# An antibody Fv on the helical face of an SCP domain

An arginine near the start of a helix, flanked in sequence by glutamates, marked this site on an SCP domain-containing protein from Plagiorchiida. Both chains of the starting antibody reached it, and the heavy chain continued along the helix past a histidine. All structures and outcomes here came from a structural model, so the effects are plausible predictions that no experiment has checked.

Target sequence: MQFGLGCITLTLLLVSGLSKITEREKHSLLTLHNQAREKALLGKILGQPAALRMPMMVWDDRLAQKAEIWSNKCTVGHDSKSDRADPRWSWVGQNFAAGGSVELGFNLWFNEHSSYNISTLKCNGVCGHYTQIIWADSTSLGCGVTDCPRSTFLYGKSIVCNYGPG

Starting design: VH: EVQLVESGGGLIQPGGSLRLSCVVSGFSLRFNELSWIRQAPGKGLEWVSVIYGGNHIGYADSVKGRFTISRDSSQNTLYLQMNSLRAEDTAVYYCARNDFSDYAWGQGTLVTVSS VL: DIQMTQSPSPLSASVGDRVTITCQASQDVSKYVNWYQQKPGKAPKLLIHDATNLQAGVPSRFSGSGSGTDFTFTISSLQPEDIATYYCQQLADLPYTFGGGTKVEIK

A model of the two together, with the target as the first chain:
């Protein structure tokens, strides 16, 4: 991705599709997850009972590296199970969002709680993102965030979080 | 109501040590970003340190190796241990909580490092 | 470290004037810039988060814009109670550096 010609040195501009998660975004995603899990533990999620346990998740660089690789594709959806696999767990979960900020993406995931009934395990709509956030067995989080080119990804940011275990 | 109250400031000689405390209420200490920010007399704001996510800690280069941020969730208290103090560490020290859409500040505690 | 260059400093204006303060980051900080107001003897107060989002209870005469490296804070009609020092801060990457501050005075 290098230009040897006298135009703009586009190496900096072309890095936009290869951006890395900032410390701010890492902090936001980790904190938002743990705040939501605290709400679950305290029974403060509207329409949901208190969780019996909800350990704090810690950041995991291997999960994040794989999430970054997928995020950099700027593609709507999830990678394959094998692409995010980690030998520490039988299953690595994933949440994907597209939007203008990581906070908006997280809220899209978390607000699915309004459609979920824990006592019946019934979901009216889509709830898999919410249930992954509050999955009590999850101990590790790692995310990737990419500012995608508008020409190929109209939503802005590709936001991918991996969960160990899922 | 979110509240942050700093204490432990005072007069200390260069090379000395001091521990600042920030007692918090209205939110969970262990699930939030907490920062120390300082302001030397008549000067601007300087970010000092942050703790979040249980094990993620950052320091300004000017304090790295001398200051240690920590927290005790059972006491709802954030700490800043300041060692090897220098005259340039003289400042009002604020603790703050970043909720991304809100940045709550304490009222500050004055540290004076002087012979 | 990401440097935040804030201007002007100081600034003198009349009541009713439009006041504009800028911050320039030494590298791309996305939208992750906050603006604070600090009155003498008080802790800073957050006015705007993430470049453009006005805090609850903050008057609508305050606004912010920008992304990347260039950020602007505006008071559309300066009021006497707006005498303060204003700071920008980037929160994209550690260390979370502040601008040097802009002291706003009524002429």
């Amino acid at each position: 991705m290098q230009f040897g010609l006298g135009c703009i040195t586009l190496t900096l501009l072309l890095v936009s599709g290869l951006s890395k998660i900032t410390e701010r975004e890492k902090h936001s995603l980790l904190t938002l997850h743990n705040q939501a899990r605290e709400k679950a533990l305290l029974g403060k999620i509207l329409g949901q009972p208190a969780a019996l346990r909800m350990p704090m998740m810690v950041w995991d660089d291997r999960l994040a590296q794989k999430a970054e690789i997928w995020s950099n594709k700027c593609t709507v959806g999830h990678d394959s199970k094998s692409d995010r696999a980690d030998p520490r767990w039988s299953w690595v979960g994933q949440n994907f969002a597209a939007g203008g900020s990581v906070e908006l993406g997280f809220n899209l995931w978390f607000n699915e709680h309004s459609s979920y009934n824990i006592s019946t395990l019934k979901c009216n709509g889509v709830c898999g993102h919410y249930t992954q956030i509050i999955w009590a067995d999850s101990t590790s989080l790692g995310c990737g965030v990419t500012d995608c080119p508008r020409s190929t990804f109209l939503y802005g940011k590709s936001i991918v979080c991996n969960y160990g275990p899922g | 109501e979110v509240q942050l109250v700093e204490s432990g400031g005072g007069l200390i000689q260069p090379g000395g040590s001091l521990r600042l405390s920030c007692v918090v209420s209205g939110f969970s200490l262990r699930f939030n970003e907490l920062s120390w920010i300082r302001q030397a007399p008549g000067k601007g704001l300087e970010w000092v340190s942050v703790i979040y996510g249980g094990n993620h800690i950052g320091y300004a280069d000017s304090v790295k190796g001398r200051f240690t941020i920590s927290r005790d969730s059972s006491q709802n208290t954030l700490y800043l241990q300041m060692n090897s103090l220098r005259a340039e560490d003289t400042a009002v020290y604020y603790c703050a909580r970043n909720d991304f859409s809100d940045y709550a500040w304490g009222q500050g505690t004055l540290v004076t490092v002087s012979s | 470290d990401i440097q935040m260059t804030q201007s002007p400093s100081p600034l003198s204006a009349s009541v009713g004037d439009r006041v504009t303060i800028t911050c320039q980051a030494s590298q791309d900080v996305s939208k992750y810039v906050n603006w604070y107001q600090q009155k003498p003897g008080k802790a800073p107060k957050l006015l705007i988060h993430d470049a453009t989002n006005l805090q609850a209870g903050v008057p609508s005469r305050f606004s912010g814009s920008g992304s990347g490296t260039d950020f602007t804070f505006t008071i559309s009609s300066l009021q006497p109670e707006d005498i303060a020092t204003y700071y920008c801060q980037q929160l994209a990457d550690l260390p979370y550096t502040f601008g040097g501050g802009t002291k706003v005075e009524i002429k």

Residues are numbered sequentially along each chain, rather than by an antibody scheme. Each variant was made from, and compared with, the incumbent, the best design up to that point.

## The light chain around target R24

The first edit was light-chain Y32F. The tyrosine had rested against target R24 and E25 and hydrogen-bonded to E25. Computed binding fell sharply, and the variant could not be placed reliably on the target. Phenylalanine lacks only the hydroxyl, so the bond to E25 probably mattered greatly.

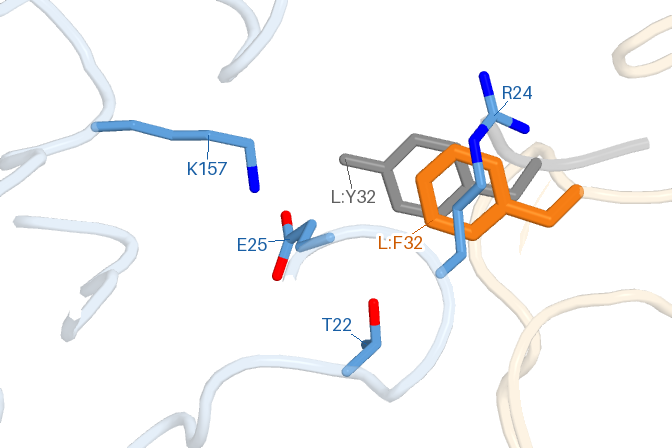
Light-chain Y32F near target T22, R24, E25 and K157, with the old side chain gray, the new one orange and the target's residues blue. Each close-up shows one of several predicted models, with close polar atoms joined by dashes; the description keeps to bonds found in a majority of the models.

Light-chain L91I and D93N came together. The leucine had grazed target R24, and the aspartate had hydrogen-bonded to the backbone of target E23. Predicted affinity was higher, and this variant became the incumbent. The isoleucine sat more fully against R24, while the asparagine kept the backbone bond and added contact with target T22. Removing a negative charge beside E23 may have helped, though neither edit was tested alone.

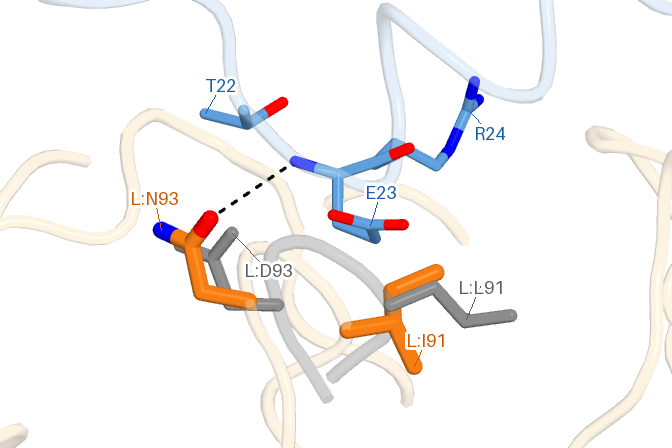
Light-chain D93N and L91I beside target T22, E23 and R24.

## The heavy chain along the helix

Heavy-chain F100T replaced a ring that lay against target H27, S28 and T31. The edit was predicted to weaken binding. Threonine only brushed target R24 and E103, and was probably too small to cover the helix surface.

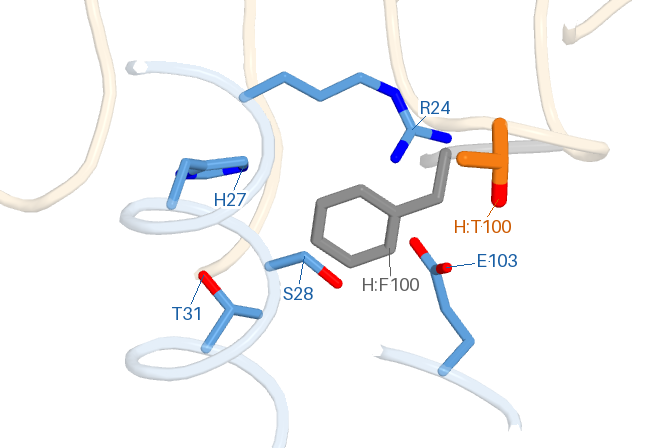
Heavy-chain F100T with target R24, H27, S28, T31 and E103.

The next variant paired heavy-chain Y52W with light-chain S30Y. The tyrosine had touched target H27 and hydrogen-bonded to E23; the serine had skimmed target D147 and K157. Computed binding was essentially unchanged, and the incumbent stayed. Tryptophan left E23, bonded to H27 and met target K26 and L30, while the new tyrosine leaned on D147 and K157. Gains and losses may have cancelled.

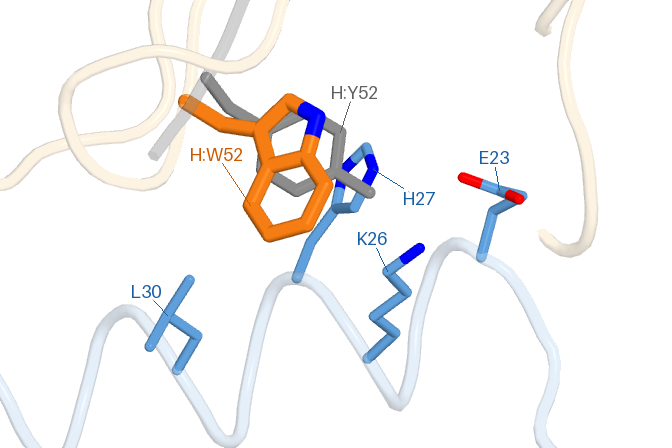
Heavy-chain Y52W among target E23, K26, H27 and L30.

Heavy-chain G54D put a side chain where glycine had made only glancing contact with target M56. Computed binding went up, and the edit was carried forward. The aspartate hydrogen-bonded to target H27, nestled against it and L30, and made a backbone hydrogen bond with T31. Heavy-chain R30 also gained a salt bridge to target E38, although heavy-chain Y52 lost its bond to E23. A short polar side chain seemed well matched to the nearby histidine.

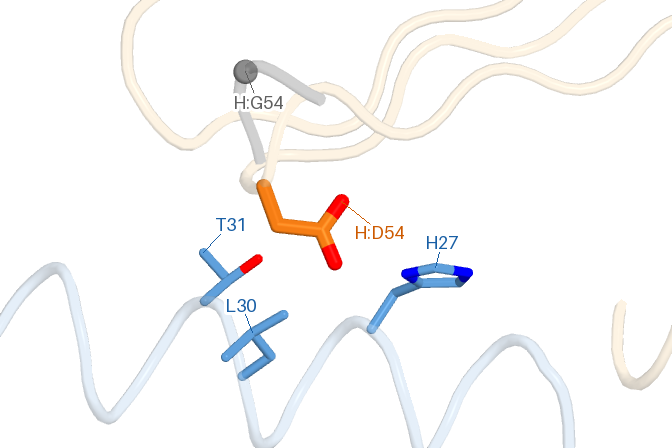
Heavy-chain G54D with target H27, L30 and T31, the old binder laid onto the new pose.

Heavy-chain F31L altered a ring that spanned target T31, N34, Q35 and E38. Predicted affinity was lower. Leucine kept much of this patch and reached target M56, but let go of T31, as did heavy-chain D54. The broader ring probably helped seat the neighbouring loop as well.

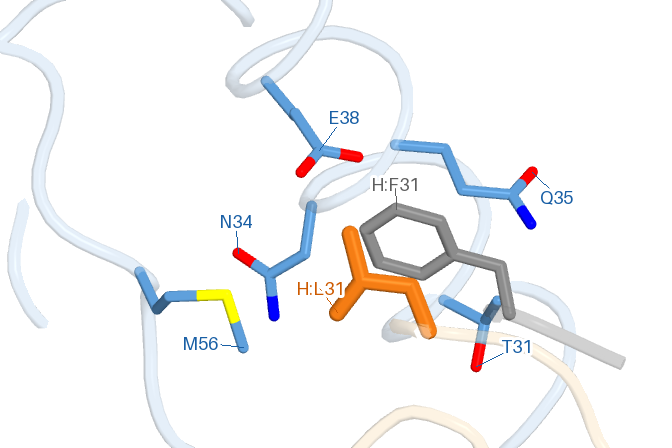
Heavy-chain F31L with target T31, N34, Q35, E38 and M56.

Heavy-chain L34M changed a residue with no lasting hold on the target. Computed binding stayed about level, and the edit was not kept. Methionine also stayed clear of the target, and a new backbone bond between heavy-chain N98 and target R24 brought no evident benefit.

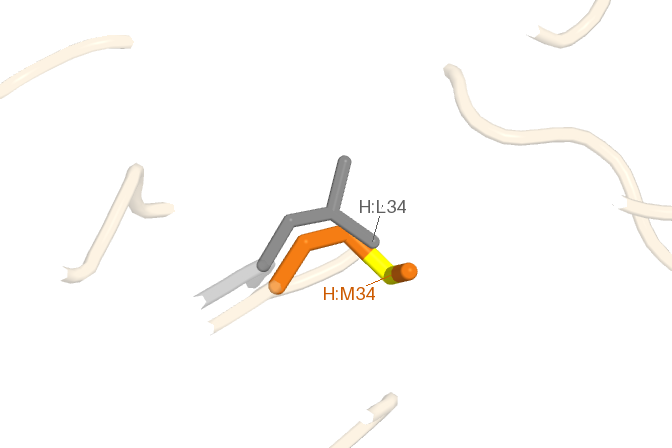
Heavy-chain L34M, with no target residue close enough to be drawn.

## CDR-L1 and the heavy-chain loops

Heavy-chain L29I was combined with light-chain K31N. The leucine had made no persistent contact, and the lysine had lightly touched target G100 and S101. The pair was predicted to weaken binding. Isoleucine remained out of contact, while asparagine bonded to target D147 and K157. The antibody settled differently, and heavy-chain F31 and D54 lost target N34 and L30, respectively. The new bonds may have come at the expense of the fit along the helix.

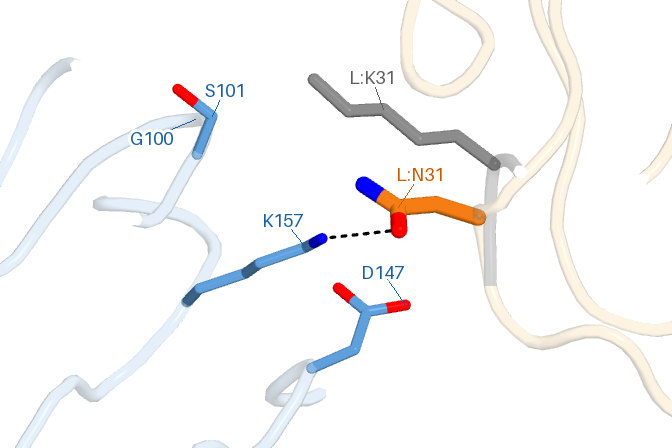
Light-chain K31N near target G100, S101, D147 and K157.

Heavy-chain Y103E and light-chain Y32E each replaced a tyrosine. The first had hydrogen-bonded to target R24; the second had covered target T22, R24 and E25, bonding to E25. Predicted affinity was far lower. In the rearranged complex, heavy-chain E103 had no stable contact, and light-chain E32 formed a salt bridge with target K157 but sat close to E25. Charge repulsion and the uncovering of R24 probably both contributed.

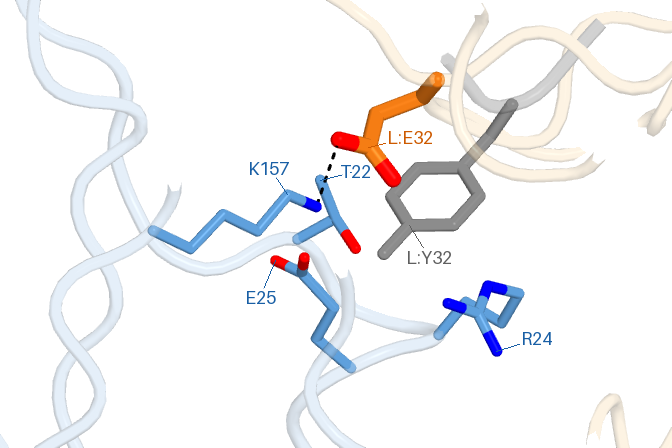
Light-chain Y32E with target T22, R24, E25 and K157.

## The flanks of target H27 and E23

Heavy-chain D54E and light-chain N93E came next. The aspartate had engaged target H27, L30 and T31, and the asparagine had met target T22 and the E23 backbone. Computed binding went down steeply. Heavy-chain E54 touched target V58 instead, and light-chain E93 lost the backbone bond and brought its charge near E23. Excess length at the first position and repulsion at the second were plausible causes.

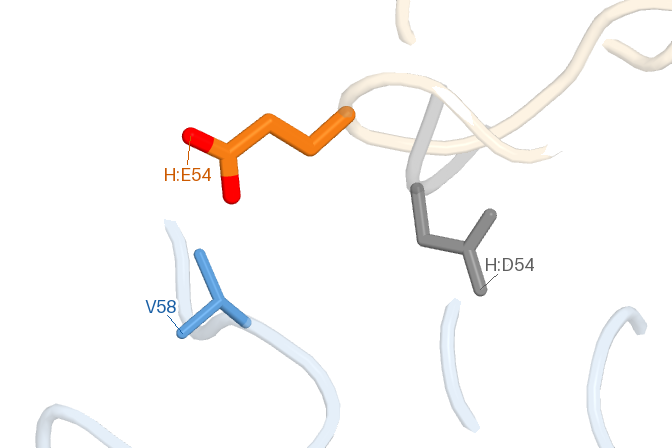
Heavy-chain D54E with target V58, the old binder laid onto the new pose.

Another variant joined heavy-chain F100M to light-chain S30F. In the incumbent, the phenylalanine lay against target L32 and E103, and the serine hydrogen-bonded to target D147 and K157. These edits were predicted to weaken binding greatly. Methionine merely grazed target S101 and E103, and the new ring grazed K20. The antibody moved, and light-chain Y32 lost its bond to target E25, so either edit may have unseated that anchor.

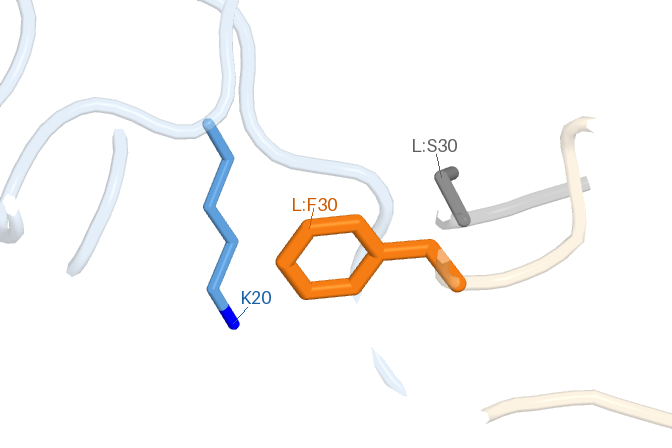
Light-chain S30F with target K20, the old binder laid onto the new pose.

Light-chain I91L restored the original leucine, alongside light-chain Y96H. The isoleucine had rested on target R24, and the tyrosine had skimmed target E23 and R24. Computed binding rose, making this variant the incumbent. Leucine still touched R24, and histidine made no lasting contact. Elsewhere, heavy-chain E33 gained a salt bridge with R24, and light-chain L94 a backbone bond with E23. The edited residues' own contacts did not explain the gain, which may have been indirect.

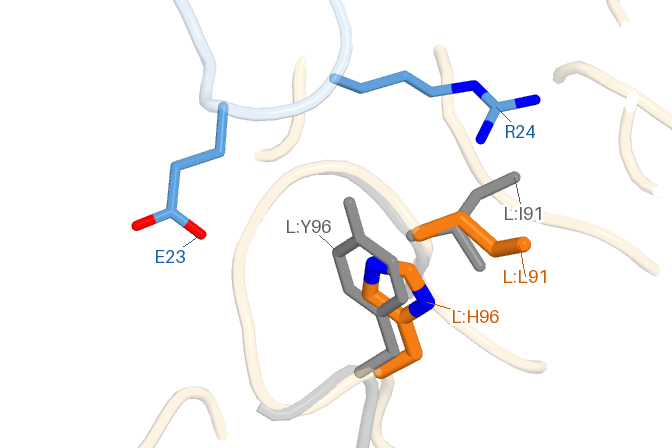
Light-chain I91L and Y96H near target E23 and R24.

## CDR-H2 and the surroundings of target R24

Heavy-chain L34M returned, now with heavy-chain D54S. The leucine was still away from the target, and the aspartate still held target H27, L30 and T31. Predicted affinity was much the same, so the incumbent remained. Methionine again made no steady contact, while serine preserved the bonds to H27 and T31 and the contact with L30. A small hydrogen-bonding group apparently sufficed, even without a charge.

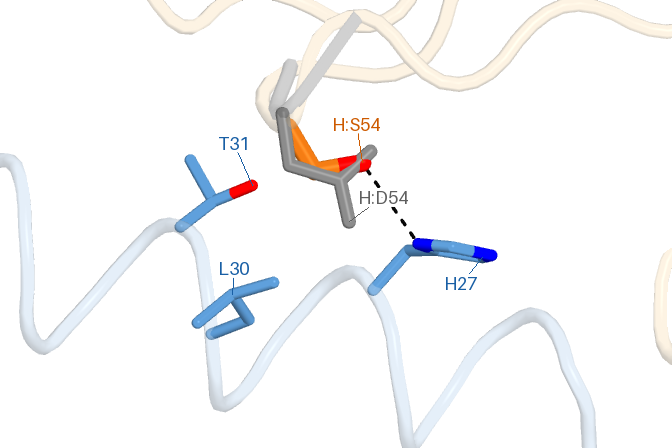
Heavy-chain D54S with target H27, L30 and T31.

Heavy-chain D54K changed the same H27 partner, and light-chain K31S replaced a lysine bonded to the backbone of target G100. Predicted affinity dropped severely, and no dependable arrangement of the complex emerged. Lysine may have been too long for the space beside H27, though the light-chain edit could also have been responsible.

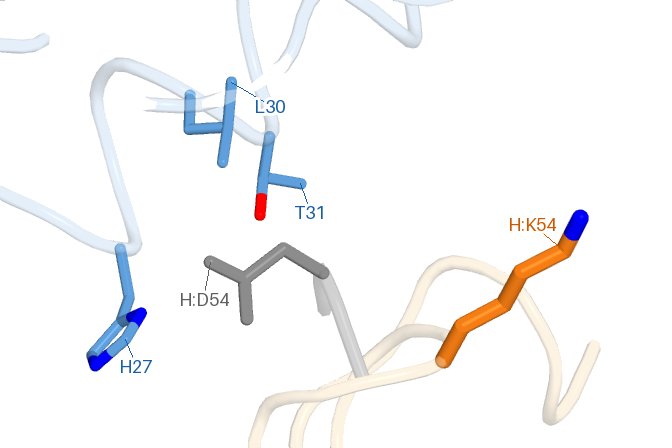
Heavy-chain D54K with target H27, L30 and T31, the variant laid onto the earlier design's pose.

Heavy-chain D54Q, again beside target H27, accompanied light-chain A92H. The alanine had touched target T22 and bonded backbone to backbone with E23 and R24. Computed binding was far weaker, with the antibody's position left uncertain. Both edits added bulk at close contacts, so crowding at either was possible.

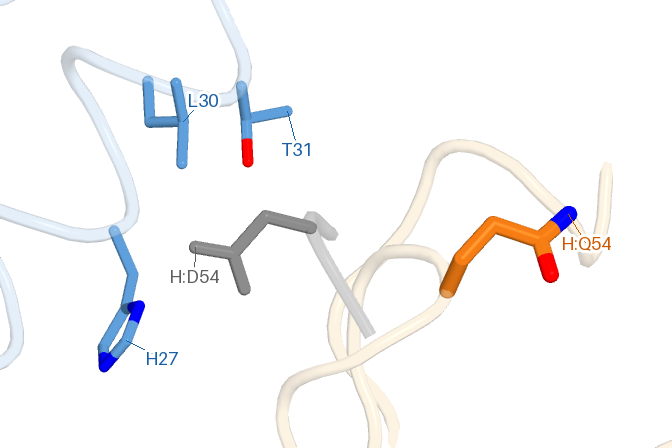
Heavy-chain D54Q with target H27, L30 and T31, the variant laid onto the earlier design's pose.

Heavy-chain N98P was paired with light-chain Y32N. The asparagine had brushed target R24, and the tyrosine had lain across target T22, R24 and E25, bonding to E25. The variant was predicted to bind much more weakly, and the model could not settle on a complex. Asparagine probably lacked the tyrosine's reach, and proline may have distorted CDR-H3.

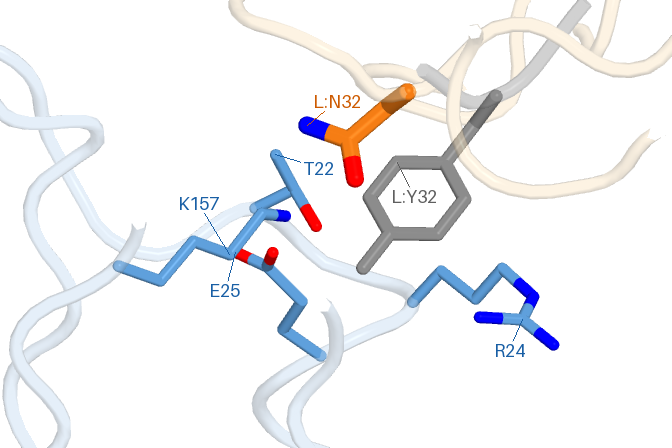
Light-chain Y32N with target T22, R24, E25 and K157.

## The interface as a whole

The best design carried heavy-chain G54D and light-chain D93N and Y96H. Its predicted affinity was far higher than the starting design's, and its interface was modelled with confidence.

Final design: VH: EVQLVESGGGLIQPGGSLRLSCVVSGFSLRFNELSWIRQAPGKGLEWVSVIYGDNHIGYADSVKGRFTISRDSSQNTLYLQMNSLRAEDTAVYYCARNDFSDYAWGQGTLVTVSS VL: DIQMTQSPSPLSASVGDRVTITCQASQDVSKYVNWYQQKPGKAPKLLIHDATNLQAGVPSRFSGSGSGTDFTFTISSLQPEDIATYYCQQLANLPHTFGGGTKVEIK

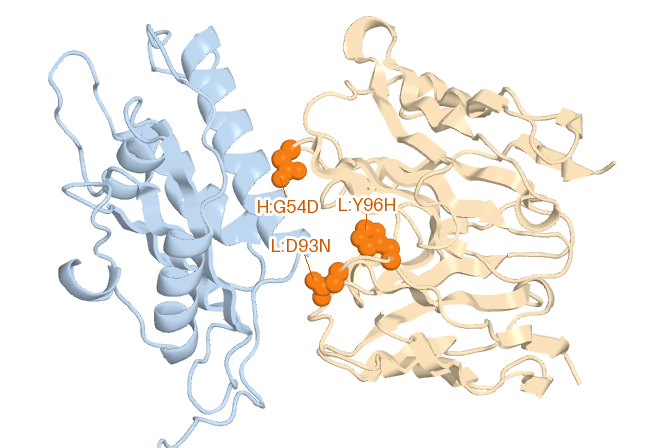
The whole final complex, with the target pale blue, the binder pale orange and the side chains that differ from the start as orange spheres.

Around target R24, the predictions favored a tyrosine at light-chain 32, its ring against the arginine and its hydroxyl reaching E25. Heavy-chain E33 and Y103 supplied a salt bridge and a hydrogen bond to R24. Light-chain A92, N93 and L94 held the target's E23–R24 stretch, largely through backbone bonds, and a neutral amide appeared to suit light-chain 93.

Along the helix, they favored phenylalanines at heavy-chain 31 and 100, and a short polar residue, aspartate or serine, at heavy-chain 54 beside target H27. They argued against shrinking those rings or removing the light-chain Y32 hydroxyl. On the less certain evidence of paired edits, they also disfavored long side chains at heavy-chain 54, bulk at light-chain 92, and negative charges facing target E23 or E25.